# Reading an antibody interface on a CHRD domain

The surface this antibody Fv covers combines acidic loops, neighbouring strands and a partly helical stretch near the C-terminus. It belongs to a CHRD domain-containing protein from Streptomyces.

Target sequence: MPDRKDFDTGPIVFGDGVAAGGNAHLSVFSDGTYSMTGHFHASGLPSYDVSVVFIVADDEGRPISFGHTGRVHGTLEPGSRDHDFAGTENDPMIQQLWPTGFGDQGEWKANVNINIQEMIDAAKNDVSDAALVASVFV

Starting design: VH: EVQLVQSGAEVKKPGESLKISCRGSGYESIFVYIGWVRQMPGKGLEWMGIINPYNSVTRYSPSFQGQVTISADKSINTAYLQWSSLKASDTAMYYCARGVSLGGFTNIKYNYWGQGTLVTVSS VL: DIQMTQSPSSLSASVGDRVTITCRASQSISNYLNWYQQKPGKTPKLLIYAASKLKSGVPSRFSGSGSGTDFTLTISSLQPEDFATYYCQQTYDGGNLSFGQGTKVEIK

Structure prediction before any mutation:
Amino acid sequence: MPDRKDFDTGPIVFGDGVAAGGNAHLSVFSDGTYSMTGHFHASGLPSYDVSVVFIVADDEGRPISFGHTGRVHGTLEPGSRDHDFAGTENDPMIQQLWPTGFGDQGEWKANVNINIQEMIDAAKNDVSDAALVASVFV
Amino acid sequence: EVQLVQSGAEVKKPGESLKISCRGSGYESIFVYIGWVRQMPGKGLEWMGIINPYNSVTRYSPSFQGQVTISADKSINTAYLQWSSLKASDTAMYYCARGVSLGGFTNIKYNYWGQGTLVTVSS
Amino acid sequence: DIQMTQSPSSLSASVGDRVTITCRASQSISNYLNWYQQKPGKTPKLLIYAASKLKSGVPSRFSGSGSGTDFTLTISSLQPEDFATYYCQQTYDGGNLSFGQGTKVEIK
């Protein structure tokens, strides 16, 4: 069995009256396999494009990003309120970085109507010095 | 291989200035943070402060705010700890430590440490 | 300011013993807690992060538990190389990444 490390968002809660939420889970394996699963839901009138990204690094700070975006439909738009996702892929860089501690550093970000690359770029300049009690940043 | 190499031991008199260095090598990353930690003889670890060399933003322990200056030169992967006027009570071992954080200054884990710089301040 | 208090300040134990070290925060810090080991004359070494996650390469006899204010480092079967001082560190307040005062472990 390959070694594994897991990352989970728990319940995702957005601020500012955003009536959407969800959860996501990432598993990474020493053979380079990764699995990402999750669910997004809209509970109000507006629709949202919900994005989640896991940023995982080794001890040298070399990151790999694992992201997913899905649309959830509110009352004012036809379509499903729910978006489920599940996938298994392989990235050889996970295997290459495993000996230097890949998975020892990990964080996730989630937002609505913001693309994954914008979220990654914001993380590079993060100056936060107060930990969030909830598992979501907006 | 990640290495943090600190400048050599210092013997100083009270009132003198001092700038010690911490040079990193063997890594490339923009999520890297450099912290400074004091250990007085026979005592525990005391967190002094931290810098993000990418944007030069610093944070200081309340106990060290105004007592030292932390800076960095990212072009040579080097962080600095600096006193304008040393006191005998500054006699200690000073470590730099490197962490990776994907959440700013929170959730820092110091996974690599320099060898330490012994600073002795006596008349 | 978040105060980190360790107990005990020192202990002696035999090879093979289960050793438990506690760390208490003056306010909730969720799981934002690291454990370090420092052997005499050596630099500190990260053992545990996020309260319970074992750093790669650290022996599985080390484990961490706790959330909120009360945290525990456990060595399930103490080995001669585990003679060291152990420190907790909170990372919840990024403006003051304070350490506990340390726990010295001596092996009989």
């Amino acid at each position: 069995m390959p070694d594994r490390k897991d990352f989970d968002t728990g319940p995702i809660v957005f601020g500012d009256g955003v009536a959407a939420g969800g959860n996501a889970h990432l598993s990474v394996f020493s053979d380079g396999t990764y699995s990402m699963t999750g669910h997004f839901h809209a509970s109000g009138l507006p629709s949202y494009d919900v994005s989640v990204v896991f940023i995982v690094a080794d001890d040298e700070g070399r990151p790999i990003s694992f992201g997913h975006t899905g649309r959830v439909h509110g009352t004012l738009e036809p379509g499903s309120r729910d978006h489920d996702f599940a996938g298994t892929e392989n990235d050889p860089m996970i295997q290459q970085l495993w000996p230097t501690g890949f998975g020892d550093q990990g964080e996730w970000k989630a937002n609505v109507n913001i693309n994954i690359q914008e979220m990654i770029d914001a993380a590079k300049n993060d100056v936060s010095d107060a930990a969030l009690v909830a598992s979501v940043f907006v | 291989e990640v290495q943090l190499v600190q400048s050599g031991a210092e013997v100083k008199k009270p009132g003198e200035s001092l700038k010690i260095s911490c040079r990193g090598s063997g890594y490339e990353s923009i999520f890297v943070y450099i912290g400074w930690v004091r250990q007085m003889p026979g005592k525990g670890l005391e967190w002094m402060g931290i810098i993000n060399p990418y944007n030069s933003v610093t944070r200081y322990s309340p106990s060290f705010q105004g007592q030292v200056t932390i800076s960095a030169d990212k072009s040579i992967n080097t962080a600095y700890l600096q006193w304008s006027s040393l006191k005998a009570s500054d006699t200690a071992m000073y470590y730099c430590a490197r962490g990776v954080s994907l959440g700013g200054f929170t959730n820092i884990k110091y996974n690599y440490w320099g060898q330490g710089t012994l600073v002795t301040v006596s008349s | 300011d978040i105060q980190m208090t360790q107990s005990p300040s020192s202990l002696s134990a035999s090879v093979g013993d289960r050793v438990t070290i506690t760390c208490r925060a003056s306010q909730s810090i969720s799981n934002y807690l690291n454990w370090y080991q420092q052997k005499p004359g050596k630099t500190p070494k990260l053992l545990i992060y996020a309260a319970s996650k074992l750093k790669s390469g650290v022996p599985s006899r080390f484990s961490g538990s706790g959330s909120g204010t009360d945290f525990t480092l456990t060595i399930s079967s103490l080995q001669p190389e585990d003679f060291a001082t152990y420190y907790c560190q909170q990372t919840y307040d990024g403006g003051n990444l304070s350490f506990g005062q340390g726990t010295k472990v001596e092996i009989k």

All structures and outcomes here are computed predictions, with no experimental measurement behind them. HC and LC mark the binder's heavy and light chains, each numbered sequentially; residues without either label belong to the target. Each round alters the baseline, the best design so far.

## Round 1

What happens with HC R59F/G104Y and LC Y49R?

Result: The modelled interface deteriorates, and the starting design stays. In that design, HC Arg59 in CDR-H2 forms a salt bridge with Asp129, framework LC Tyr49 rests against Asp104, and HC Gly104 grazes Ser128. Phenylalanine cannot supply that salt bridge, but without a reliable pose the cause remains open.

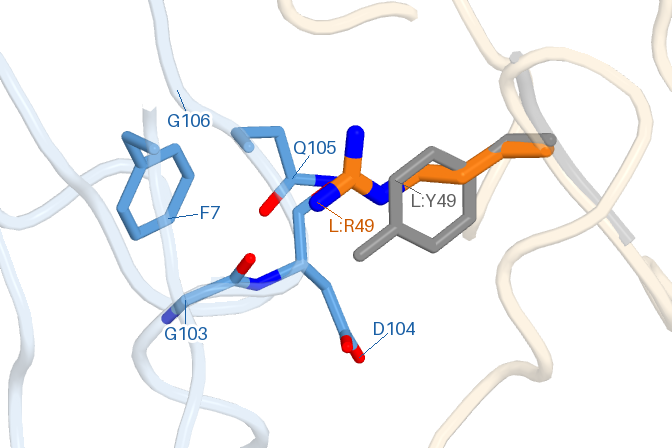
LC Y49R, overlaid on the earlier pose near Asp104 and Gln105, with the old side chain gray, the new one orange and target residues blue. In every panel, a dashed line is a polar contact in that particular model; some don't hold up in repeat predictions, and the text doesn't count them.

## Round 2

How does HC Y33W/N107R fare?

Result: The modelled interface improves, and this becomes the baseline. In CDR-H1, HC Tyr33 only brushed Asp126, whereas the larger tryptophan packs against hydrophobic Val127. In CDR-H3, previously unengaged HC 107 now forms a salt bridge with Glu107 and hydrogen-bonds through its backbone to Gln105. The pose moves, bringing HC Tyr27 onto Gly61, Arg62 and Pro63. Either substitution could be responsible.

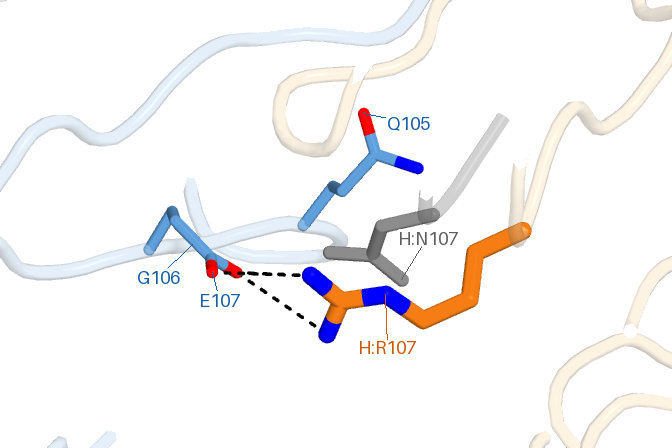
HC N107R beside Gln105, Gly106 and Glu107.

## Round 3

What follows from HC S29G/N55D?

Result: The modelled interface holds level, so the baseline stays. Glycine removes the hydrogen bond from HC Ser29 to the Gly61 backbone. In CDR-H2, HC Asp55 gains one to Ser128, where asparagine merely grazed Val127. The loss and gain may cancel.

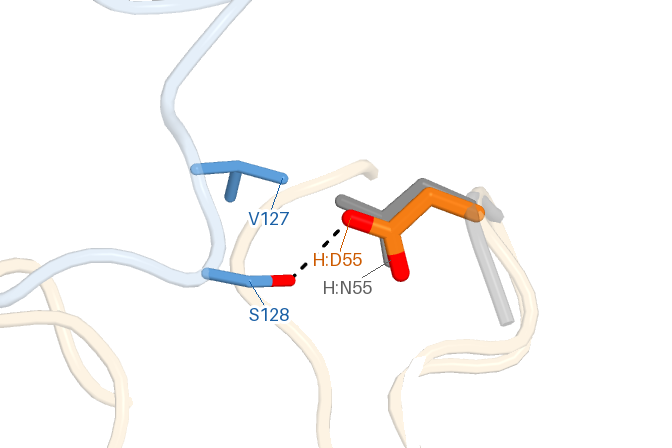
HC N55D near Val127 and Ser128.

## Round 4

What does HC N52M/N55W do?

Result: The modelled interface deteriorates sharply, and the pair is dropped. Both CDR-H2 asparagines lay at the fringe of Val127. Larger, less polar side chains may crowd this edge, although the variant has no dependable pose to confirm it.

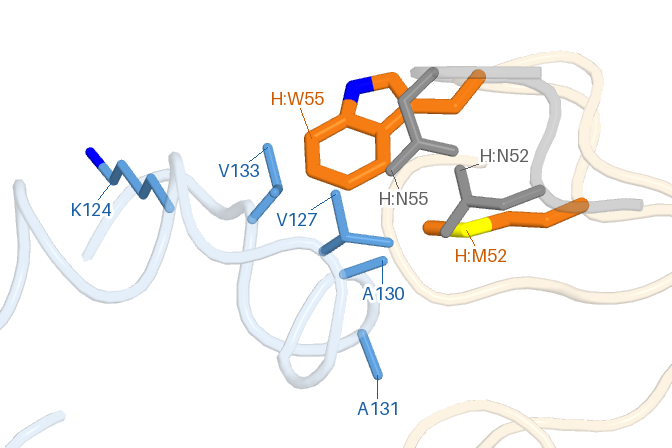
HC N52M/N55W with Lys124, Val127 and Ala130.

## Round 5

How do HC Y27D/R107H and LC Y49F compare with the baseline?

Result: The modelled interface is essentially unchanged, and nothing is carried forward. The pose shifts, and HC 27 gives up its packing along Gly61 to Pro63. HC His107 loses the Glu107 salt bridge but keeps the backbone bond to Gln105. LC Phe49 still lies against Asp104, without tyrosine's hydrogen bond. The lost contacts appear dispensable in this combination.

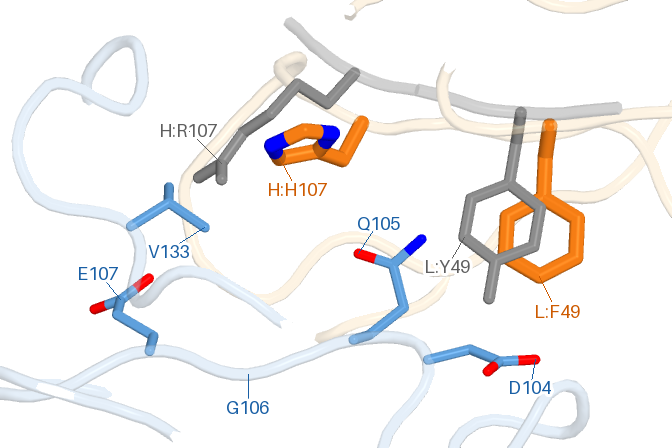
HC R107H and LC Y49F near Asp104, Gln105 and Glu107.

## Round 6

What comes of HC L102I/R107L with LC K55N?

Result: The modelled interface deteriorates, leaving the baseline in place. HC Leu102 in CDR-H3 lay across the strands at Val56, Ala57 and Gln105 to Glu107, where isoleucine's earlier branching may fit poorly. The other substitutions remove the charges that paired HC Arg107 with Glu107 and LC Lys55 with Asp59. No trustworthy pose emerges to separate these effects.

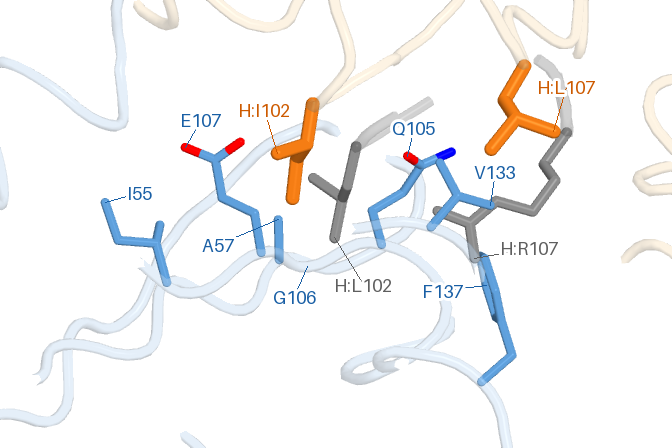
HC L102I/R107L with Ile55, Ala57, Gln105 and Glu107.

## Round 7

Where does HC W33Y/R107N/N111S lead?

Result: The modelled interface deteriorates, so the baseline is kept. This reverses round 2 and also shortens HC 111 in CDR-H3. The new residues only skim Val127, Gln105 and Asp59 respectively, and HC Tyr27 loses its packing as the pose moves. The outcome supports the round 2 pair, though the third substitution may contribute.

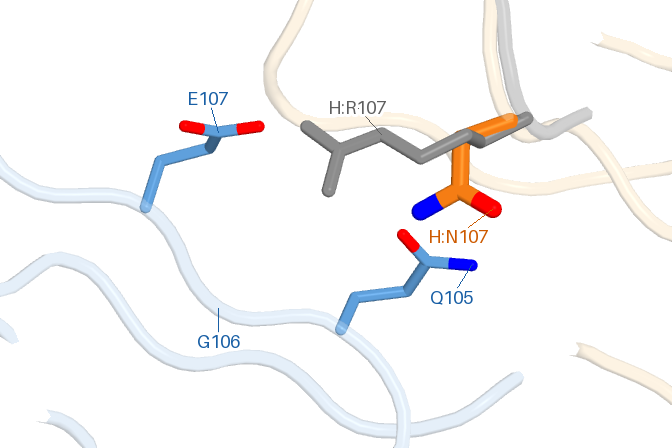
HC R107N beside Gln105 and Glu107.

## Round 8

What is the effect of HC Y27E/F31L/V100T?

Result: The modelled interface deteriorates, and the variant, whose pose is uncertain, is set aside. HC Tyr27 covered Gly61 to Pro63, HC Phe31 met Ile55, Pro63 and Ala130, and HC Val100 in CDR-H3 sat against Glu60 and Gly61. Removing the CDR-H1 rings and making HC 100 polar plausibly weakens this packing.

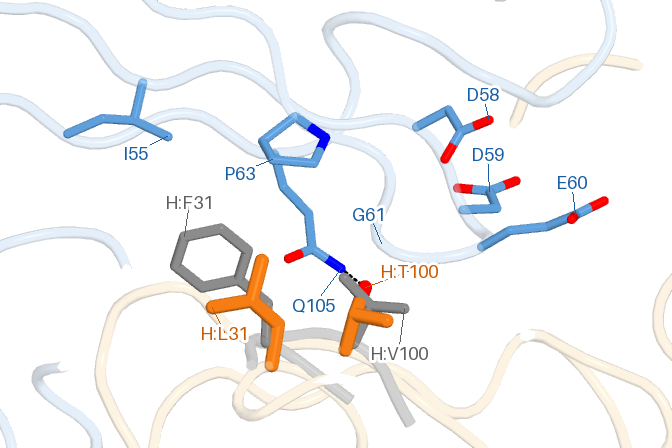
HC F31L/V100T near Ile55, Glu60, Gly61 and Pro63.

## Round 9

How does the design respond to HC E28P/I30T/R98H?

Result: The modelled interface improves greatly, giving a new baseline. HC Glu28 had no lasting contact, while proline packs against Gly61 and Arg62 as HC Tyr27 leaves them. HC 30 moves from Val127 to Lys124, which HC Phe31 now also meets. In CDR-H3, HC His98 rests on Glu60, whose backbone the arginine hydrogen-bonded. Proline may steady CDR-H1, but no substitution can be credited alone.

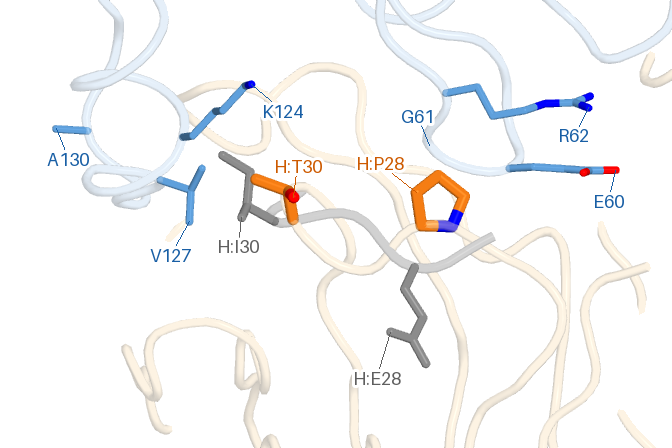
HC E28P/I30T with Gly61, Arg62, Lys124 and Val127.

## Round 10

What happens under HC Y27P/V100A/S101G?

Result: The modelled interface deteriorates severely, and the baseline stands. HC Ala100 keeps the backbone bond to Gln105 but loses valine's packing against Asp59, Gly61 and Gln105. HC 27 loses a faint touch on Glu60, and HC 101 still just brushes Gln105. Lost packing is a likely cause, though proline and glycine could also disturb their loops.

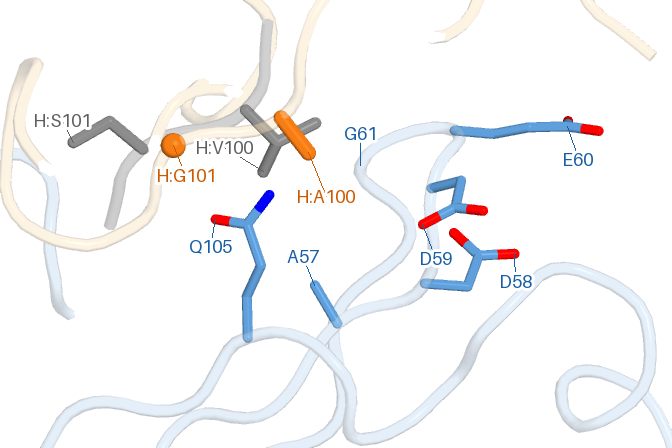
HC V100A/S101G near Asp59, Gly61 and Gln105.

## Round 11

What does HC Y112K do on its own?

Result: The modelled interface deteriorates, so tyrosine stays. Its ring, at the end of CDR-H3, lay against Glu60, while lysine finds no stable partner despite its complementary charge. The pose shifts, and HC Trp33 leaves Val127. The ring may help seat the binder.

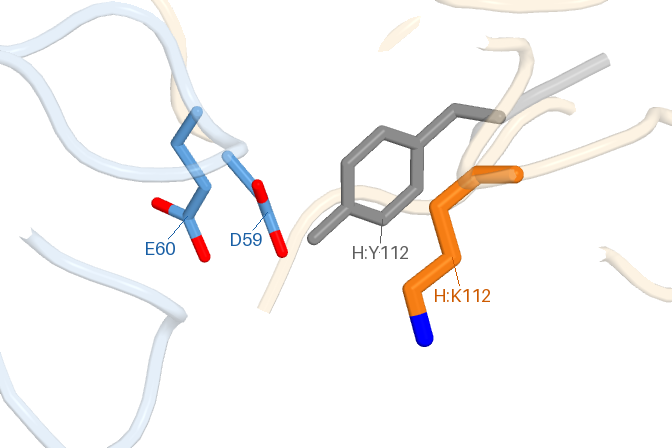
HC Y112K beside Asp59 and Glu60.

## Round 12

How does HC N55Q/G103I turn out?

Result: The modelled interface deteriorates, and neither substitution is kept. Light touches become packing contacts, HC Gln55 with Val127 and HC Ile103 with Glu107. However, HC Pro28 loses Arg62, and HC Arg107 loses its backbone bond to Gln105. Added bulk may displace more useful interactions.

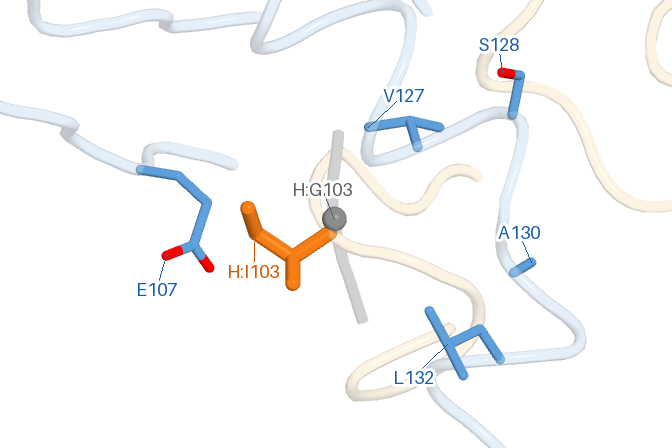
HC G103I among Glu107, Ser128, Ala130 and Leu132.

## Round 13

What does the single substitution HC V100I bring?

Result: The modelled interface deteriorates markedly, and valine is retained. Isoleucine still packs against Gly61 and Gln105 and trades Asp59 for Glu60, but the backbone bond to Gln105 disappears. One extra carbon seems too much for this site, even though HC Arg107 gains a salt bridge with Glu107.

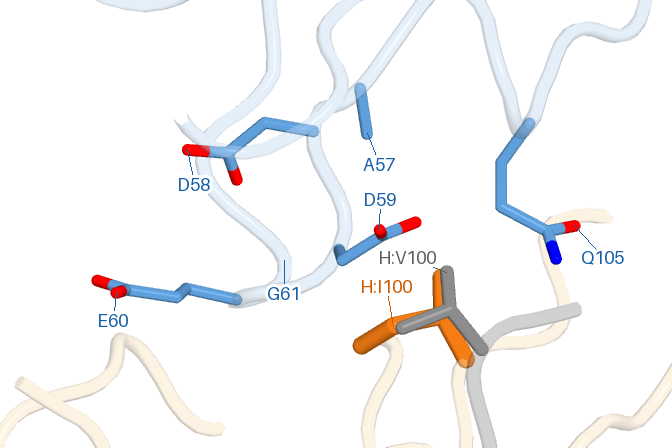
HC V100I with Asp59, Glu60, Gly61 and Gln105.

## Round 14

What follows from HC F31L/V100A?

Result: Here the modelled interface deteriorates steeply, and the baseline remains. In a shifted pose, HC Leu31 meets Gly61 and Ser128 instead of Pro63 and Lys124. HC Ala100 again keeps its backbone bond while losing valine's packing. Both smaller side chains may underfill their sites.

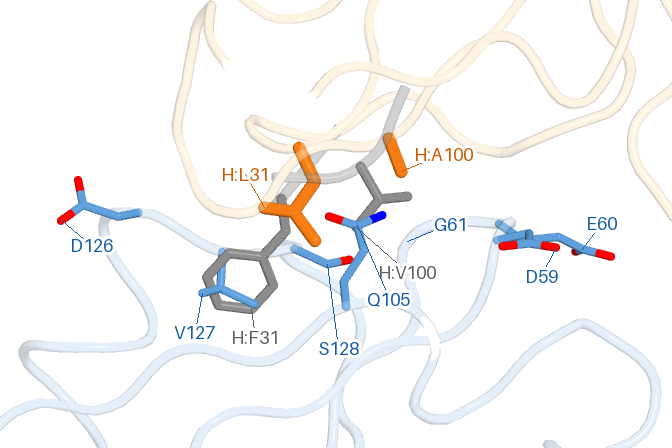
HC F31L/V100A near Gly61, Gln105 and Ser128.

## Round 15

What is the outcome of HC G104D?

Result: The modelled interface improves, and the substitution is adopted. This CDR-H3 glycine skimmed Ser128 to Ala131, whereas aspartate only grazes Gln105, and HC Asn111 stops packing against Asp59. The contacts do not explain the gain; altered loop shape is one possibility.

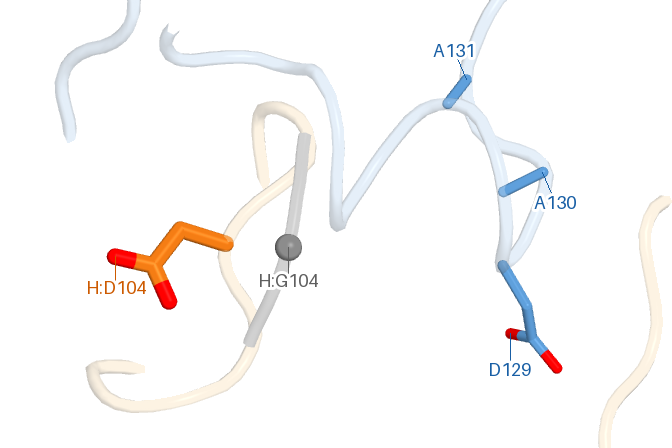
HC G104D with Asp129, Ala130 and Ala131.

## The final design

The best design comes from round 15 and carries HC E28P/I30T/Y33W/R98H/G104D/N107R. Its modelled interface is much improved over the start, although confidence in that interface is only moderate.

Final design: VH: EVQLVQSGAEVKKPGESLKISCRGSGYPSTFVWIGWVRQMPGKGLEWMGIINPYNSVTRYSPSFQGQVTISADKSINTAYLQWSSLKASDTAMYYCAHGVSLGDFTRIKYNYWGQGTLVTVSS VL: DIQMTQSPSSLSASVGDRVTITCRASQSISNYLNWYQQKPGKTPKLLIYAASKLKSGVPSRFSGSGSGTDFTLTISSLQPEDFATYYCQQTYDGGNLSFGQGTKVEIK

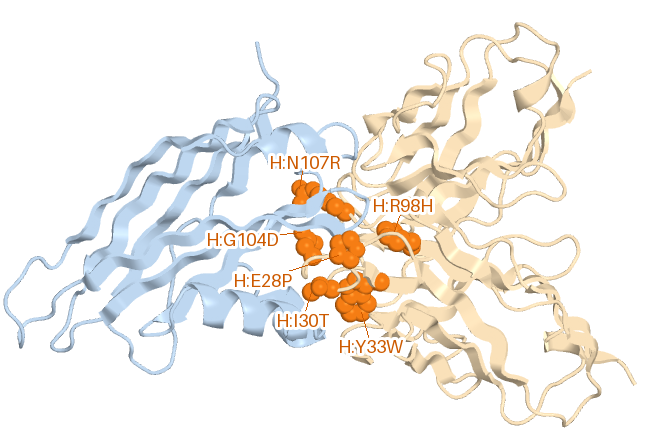
The final complex, with the target pale blue, the binder pale orange and side chains that differ from the start as orange spheres.

## What this target wants

At the centre, the predictions favor closely fitted hydrophobic residues. HC Val100 covers Asp59 to Gly61 and bonds through its backbone to Gln105, while HC Leu102 spans Ile55 and Gln105 to Glu107. In CDR-H1, they favor HC Pro28 against Gly61 and Arg62, HC Thr30 at Lys124, and rings at HC 31 and 33 against Pro63 and Val127, though these were tested only in groups.

The acidic patches suit hydrogen-bonding and basic partners. HC His98 and Tyr112 meet Glu60, HC Arg59 pairs with Asp129, HC Lys109 pairs with Asp59 and Asp104, and LC Tyr49 bonds to Asp104. At HC 107, arginine and histidine both preserve the backbone bond to Gln105, and the salt bridge appears optional. Aspartate is preferred to glycine at HC 104, for unclear reasons.

The predictions argue most directly against isoleucine at HC 100 and lysine at HC 112. Grouped substitutions also suggest avoiding alanine or threonine at HC 100, leucine at HC 31, and extra bulk at HC 52, 55 and 103. Here, a snug fit seems to matter more than added size or charge.